A minibinder against a DUF6922 domain-containing protein

Our target is a DUF6922 domain-containing protein from a Patescibacteria bacterium: MSFNVDKRKNEQQGVGMIPNYVRPFLWSYNTDKIDLEKHKDRIVVNVLKFGNKKSTEWVTRHYSENEIKKILEGPVAIELDPKSRAYFELVYDVTIPKKKTINV

We start from a helical minibinder of 89 residues: DEKKIKKMKKLFKEVLKLFIESKKDGLKIKDSNLKDFKKLVEKDADALEQLQAAYKVLKDLEKYDTPKVNKAKRIYKELLSLQYDVEMN

Predicted starting complex, target first:
Amino acid sequence: MSFNVDKRKNEQQGVGMIPNYVRPFLWSYNTDKIDLEKHKDRIVVNVLKFGNKKSTEWVTRHYSENEIKKILEGPVAIELDPKSRAYFELVYDVTIPKKKTINV
Amino acid sequence: DEKKIKKMKKLFKEVLKLFIESKKDGLKIKDSNLKDFKKLVEKDADALEQLQAAYKVLKDLEKYDTPKVNKAKRIYKELLSLQYDVEMN
Repeated sequence: MSFNVDKRKNEQQGVGMIPNYVRPFLWSYNTDKIDLEKHKDRIVVNVLKFGNKKSTEWVTRHYSENEIKKILEGPVAIELDPKSRAYFELVYDVTIPKKKTINV
Repeated sequence: DEKKIKKMKKLFKEVLKLFIESKKDGLKIKDSNLKDFKKLVEKDADALEQLQAAYKVLKDLEKYDTPKVNKAKRIYKELLSLQYDVEMN
């Protein structure tokens, strides 16, 4: 599924509204003004962190595996909890940065 | 989901068998990686811990293209899917 989506997601972005089933995981943002390219790091990390199976499937269809790997290696992915971080490191074969632990 | 958890337990044991057989076939596996995975499987440790330990063995084996290694990779992907279903459902 996600592996059929490579360059054509730009067309979907041109039409693309955040699906209603994805919007709850982005509620702190104005989802009508969200840019699927500019805000992709936030969208991907929030959905992987908080989302359900349906919202996660949308993310994997819309963004390529390579894009998701790059996002997970980036700074926004620090927000992932330890379980989610460990799991997605295995799925995507990446190292996800850890946040600094203030309570340690 | 007890049914999925029981299936994961069986699949971890099968992956362990494939790793041991691959080592007996002469493929190089770091002894500590295999030993750690074996201990976790035998004590029925947390599935994510078992997946992390299996991942290290798979990295040792990644350069090999044998039927046993390829089968272990396929089972590992199924285990990842089952873990997602158990944790996210």

The site centers on a hydrophobic patch of the target, formed by A86, Y87, L90 and V91 and bordered by polar K53, T56, K83 and D93. From the binder's third helix, L48, Q52 and Y55 lie against this patch, while K59 pairs with target D93. From its fourth helix, L80, Q83 and Y84 gather around target Y87, while D85 and E87 pair with target K53 and K83, respectively.

All the structures and outcomes here come from computation, not measurement. Each trial mutates the best binder so far, the template, and is compared with it.

Trial 1 makes Q52I and Y84L, and predicted affinity decreases sharply. In the template, binder Q52 rests on target L90, while Y84 lies against target K53 and Y87 and hydrogen-bonds to T56. Leucine cannot make that bond, which may matter, but the variant cannot be placed reliably, so its contacts are unknown.

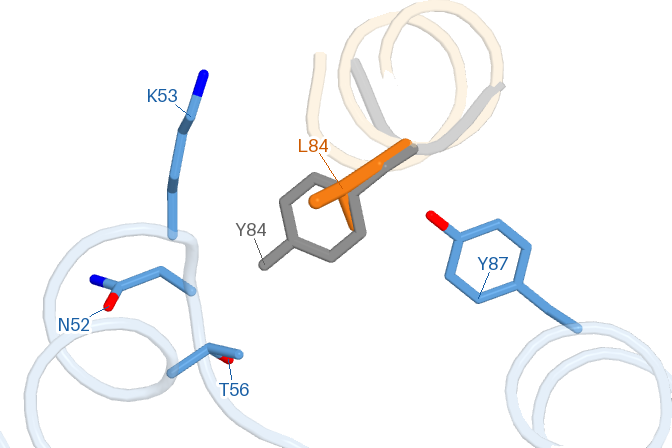
Y84L is overlaid on the template's pose, with the old side chain gray, the new one orange and target N52, K53, T56 and Y87 blue. Dashes in these pictures mark polar contacts in a single prediction; some don't hold up in repeat predictions, and the text doesn't count them.

Trial 2, Y55H with Y76F, is predicted to be beneficial. The smaller histidine ring keeps both the contact with target L90 and the hydrogen bond to D93. Binder position 76 goes from grazing L90 to having no consistent contact. These changes do not explain the gain, but both mutations enter the template.

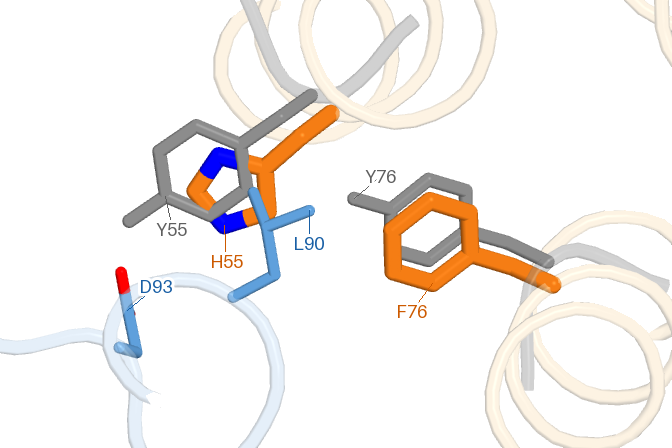
Y55H and Y76F are shown with target L90 and D93.

In trial 3, L48I and K59I are predicted to be severely damaging. Binder L48 had nestled against target K83, A86 and Y87, and K59 had formed a salt bridge with target D93. No dependable binding mode emerges. The lost charge could be responsible, as could isoleucine's branching near the backbone.

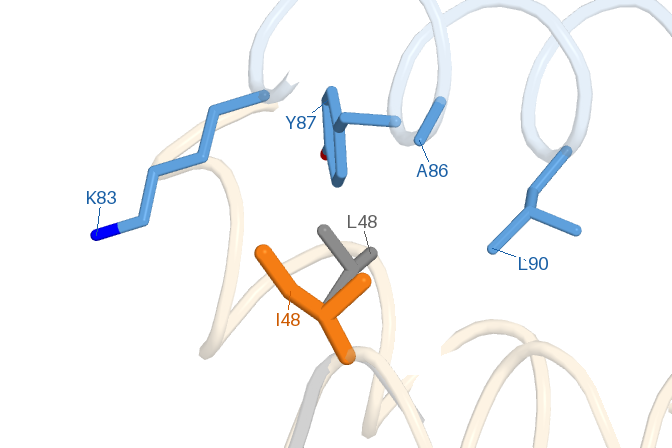
L48I is overlaid on the template's pose beside target K83, A86, Y87 and L90.

Trial 4 brings K3E and Q83Y, and predicted affinity increases. Binder position 3 has no lasting contact before or after. The new tyrosine keeps glutamine's contact with target Y87 and also reaches target K83, plausibly because a ring offers more surface. Elsewhere, binder K59 settles against target D93, and binder E87 gains a backbone-mediated hydrogen bond with target K83. We carry both mutations forward without knowing their separate shares.

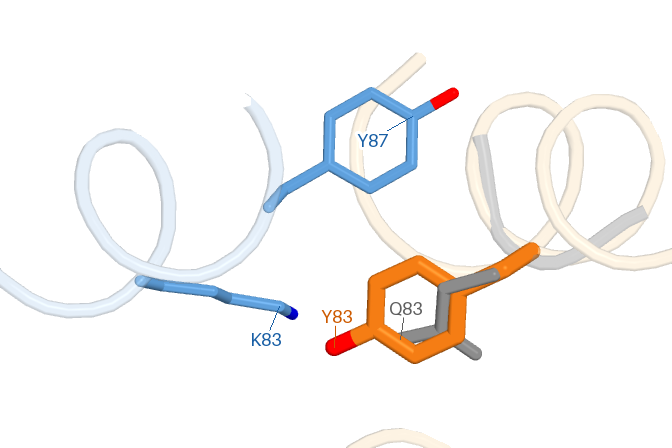
Q83Y is shown with target K83 and Y87.

The calculation strongly disfavors trial 5's L48V and L51Y. In the template, binder L48 sits on target A86, and L51 just brushes target L90. Valine may be too short or tyrosine too bulky, though without a trustworthy model of the complex we cannot tell.

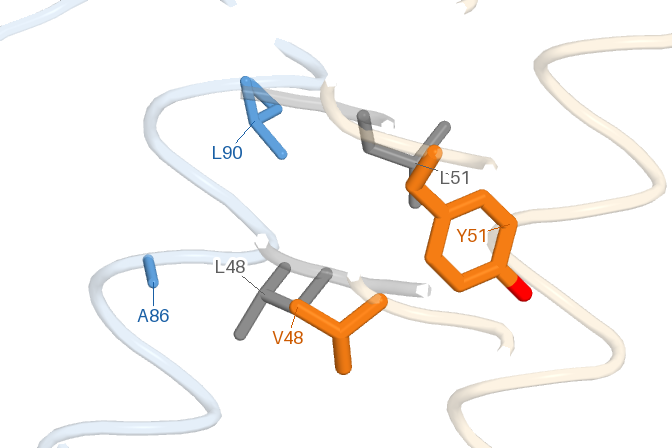
L48V and L51Y appear beside target A86 and L90.

Trial 6 combines K59I with Y84W and is predicted to diminish binding. Isoleucine gives up the salt bridge to target D93. Tryptophan lies against target T56, Y87 and F88, but lacks tyrosine's contact with K53 and its hydrogen bonds to T56 and the N52 backbone. The larger ring apparently does not make up for the pair's lost polar interactions.

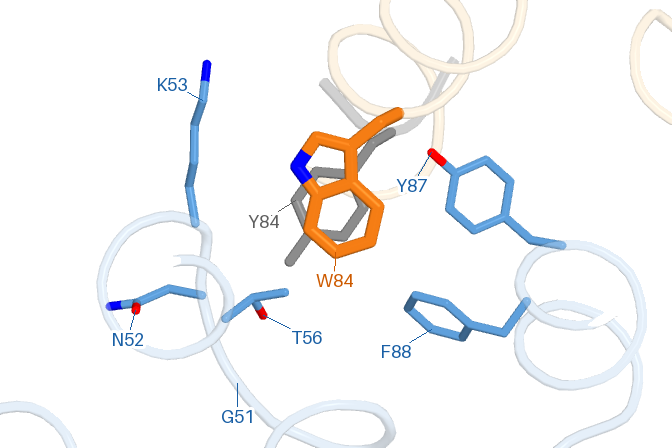
Y84W is shown among target G51, N52, K53, T56, Y87 and F88.

With L48H and Y83R in trial 7, predicted affinity decreases greatly. Binder L48 had covered target A86, and binder Y83 had leaned on target K83 and Y87. The variant's placement is uncertain. Polar histidine may suit the alanine poorly, and arginine may be repelled by the lysine.

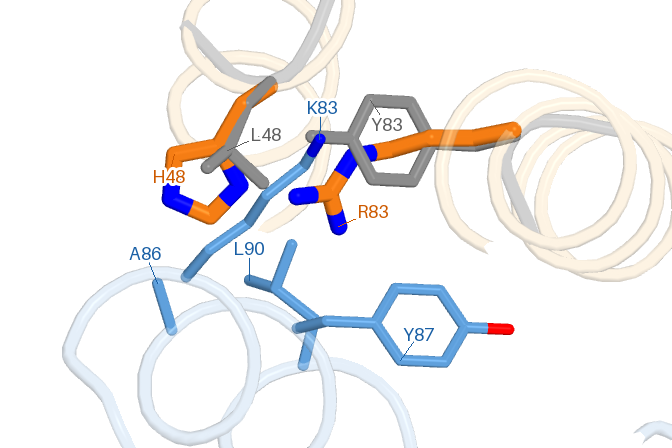
Y83R and L48H are overlaid on the template's pose near target K83, A86, Y87 and L90.

Trial 8 makes A72S and F76Y, restoring the original tyrosine, and is predicted to be advantageous. Binder position 72 has no persistent contact either way, and either ring at 76 only skims target L90. The contacts therefore offer no explanation. This variant becomes the template.

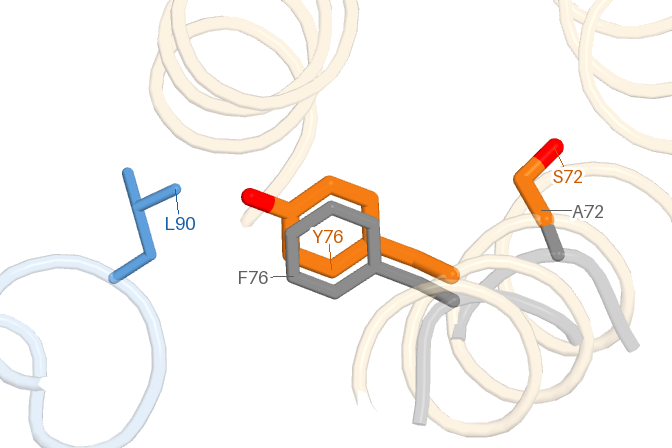
F76Y and A72S are shown with target L90.

Trial 9, L80M with S81M, is predicted to be deleterious. Binder M80 keeps leucine's contacts with target Y87, L90 and V91, while position 81 shifts its glancing contact from target Y87 to K53. Farther away, binder H55 loses its hydrogen bond to target D93. That may contribute, although binder E62 also ceases to sit near the like charge of D93.

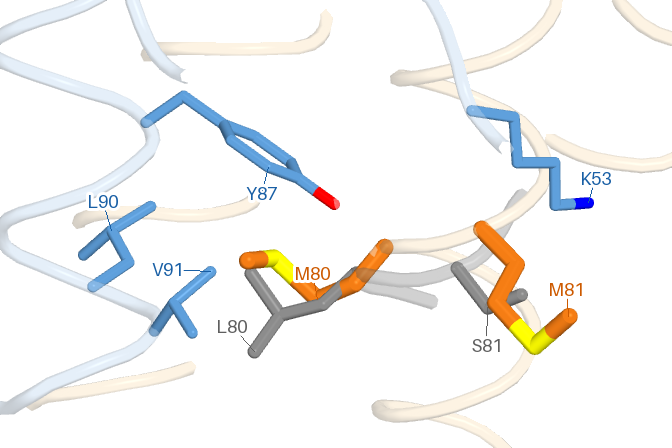
L80M and S81M appear with target K53, Y87, L90 and V91.

In trial 10, L51F and E87N are predicted to diminish binding greatly. Phenylalanine makes fuller contact with target L90 than leucine did, but asparagine exchanges the salt bridge to target K83 for a hydrogen bond involving the backbone. Losing the charge may outweigh the added packing.

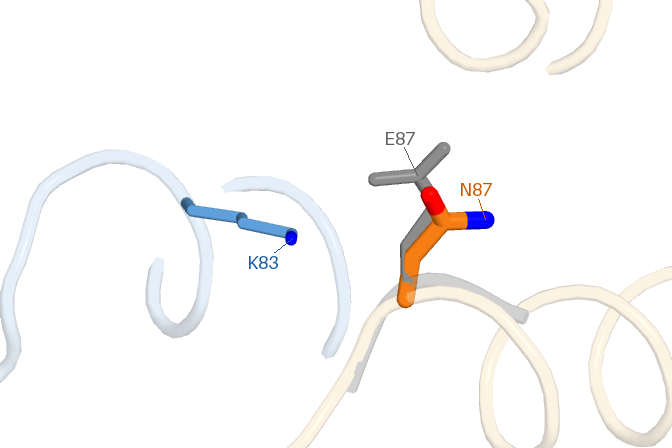
E87N is shown beside target K83.

Trial 11 pairs Q52Y with E87Q and is strongly disfavored by the calculation. Tyrosine retains the contact with target L90, adds A86 and hydrogen-bonds to E89. Glutamine, though nearly glutamate's shape, is neutral, and a backbone hydrogen bond again replaces the salt bridge to target K83. The missing charge is a shared suspect.

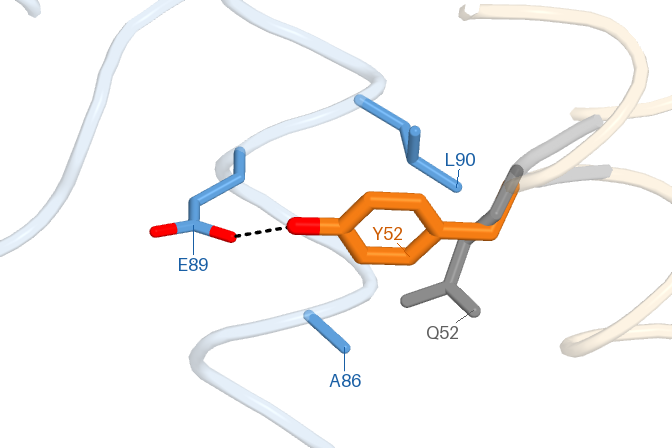
Q52Y is shown with target A86, E89 and L90.

For trial 12, L51I and K59R, predicted affinity decreases steeply. Isoleucine engages target L90 more fully, and binder E62 no longer lies near target D93. Arginine keeps the salt bridge to D93 but loses lysine's close packing there. Such modest changes do not readily account for so large a drop.

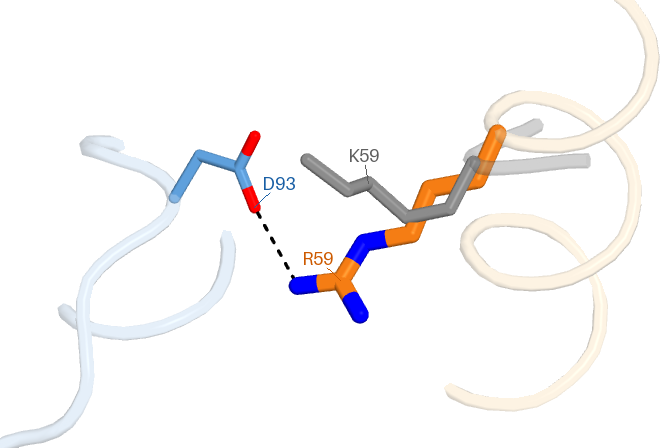
K59R appears with target D93.

Trial 13 introduces L80Y and E87I, which are predicted to be highly deleterious. Tyrosine still meets target Y87 and V91 but loses L90, suggesting that a flat ring fits this patch less well than leucine. Isoleucine touches target K83 but cannot pair with its charge.

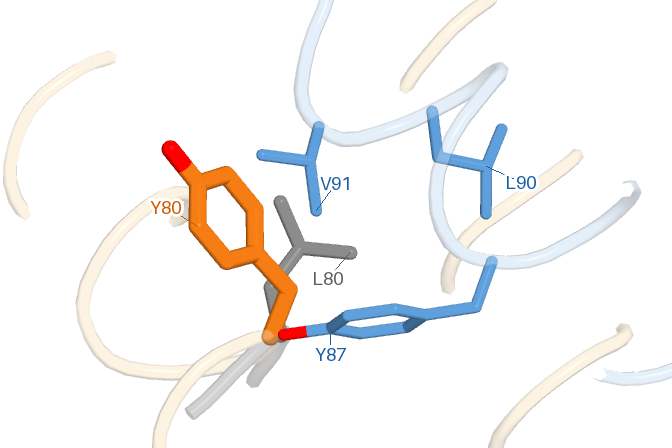
L80Y is shown with target Y87, L90 and V91.

Q52R and Y84F, in trial 14, are predicted to be very damaging. Where glutamine rested on target L90, arginine only grazes A86, E89 and L90. Phenylalanine lacks the hydroxyl that bonded to target T56, and it leaves K53 to lie against target K83, A86, Y87 and L90. That hydroxyl may help hold the binder in register.

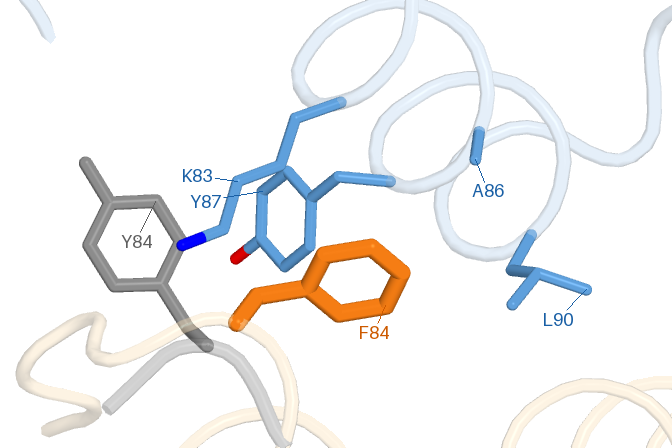
Y84F is shown near target K83, A86, Y87 and L90, with the template overlaid on the new pose.

Trial 15 makes L80I and E87M, and the calculation disfavors them heavily. Isoleucine, like tyrosine before it, keeps target Y87 and V91 but loses L90. Methionine has a backbone hydrogen bond with target K83 in place of the salt bridge. Shape, charge or both could be at work.

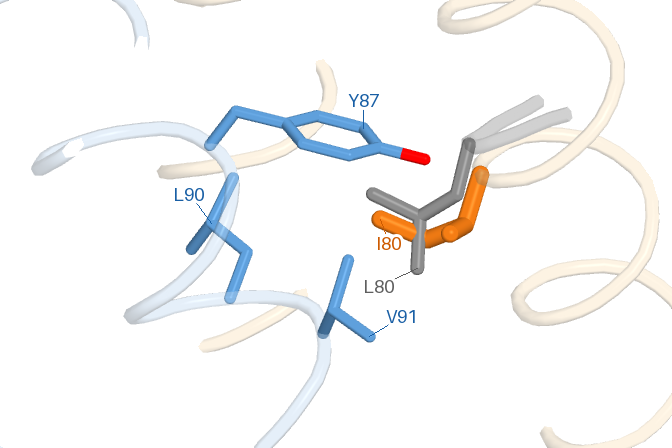
L80I appears with target Y87, L90 and V91.

In trial 16, K59R and D85R are predicted to diminish binding. Neither arginine holds a stable contact, so the salt bridges to target D93 and K53 disappear, and binder Y84 also loses touch with K53. Reversing the charge at binder position 85 may repel that lysine.

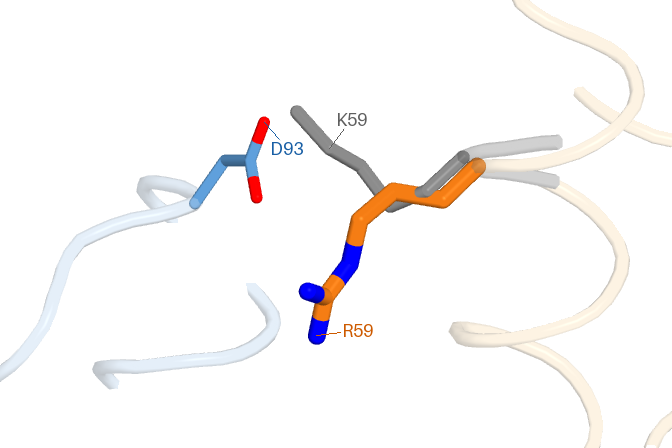
K59R is shown with target D93.

The best design overall comes from trial 8. It carries K3E, Y55H, A72S and Q83Y, and its predicted affinity is far higher than at the start, with a confidently modelled interface.

Its sequence is: DEEKIKKMKKLFKEVLKLFIESKKDGLKIKDSNLKDFKKLVEKDADALEQLQAAHKVLKDLEKYDTPKVNKSKRIYKELLSLYYDVEMN

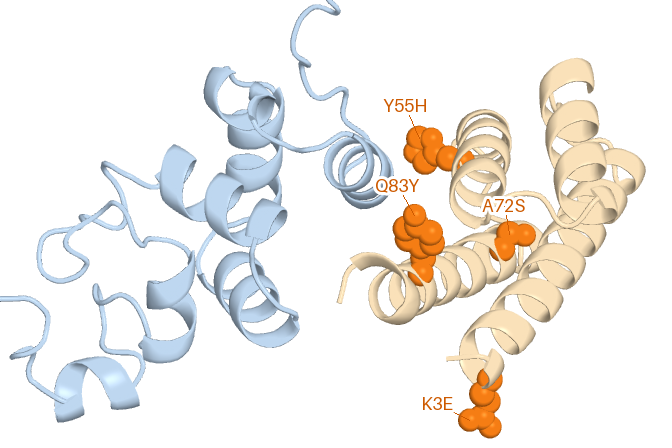
The whole final complex shows the target in pale blue and the binder in pale orange, with side chains that differ from the start as orange spheres.

So what does this target want? The predictions favor a close hydrophobic fit at the center: binder L80 across target Y87, L90 and V91, and binder L48 on target A86. Binder Y83, Y84 and M88 surround target Y87, with Y84 also offering its hydroxyl to target T56. Binder Q52 and H55 cover target L90, and the histidine hydrogen-bonds to target D93.

Around the edge, the predictions favor complementary charges: binder K59 for target D93, binder D85 for target K53, and binder E87 for target K83. They disfavor designs that remove these charges, put arginine at binder position 59, or replace binder L48, L51, Q52, L80 or Y84, even when the replacement adds contacts. Because the mutations came in pairs, each single-position preference remains an inference.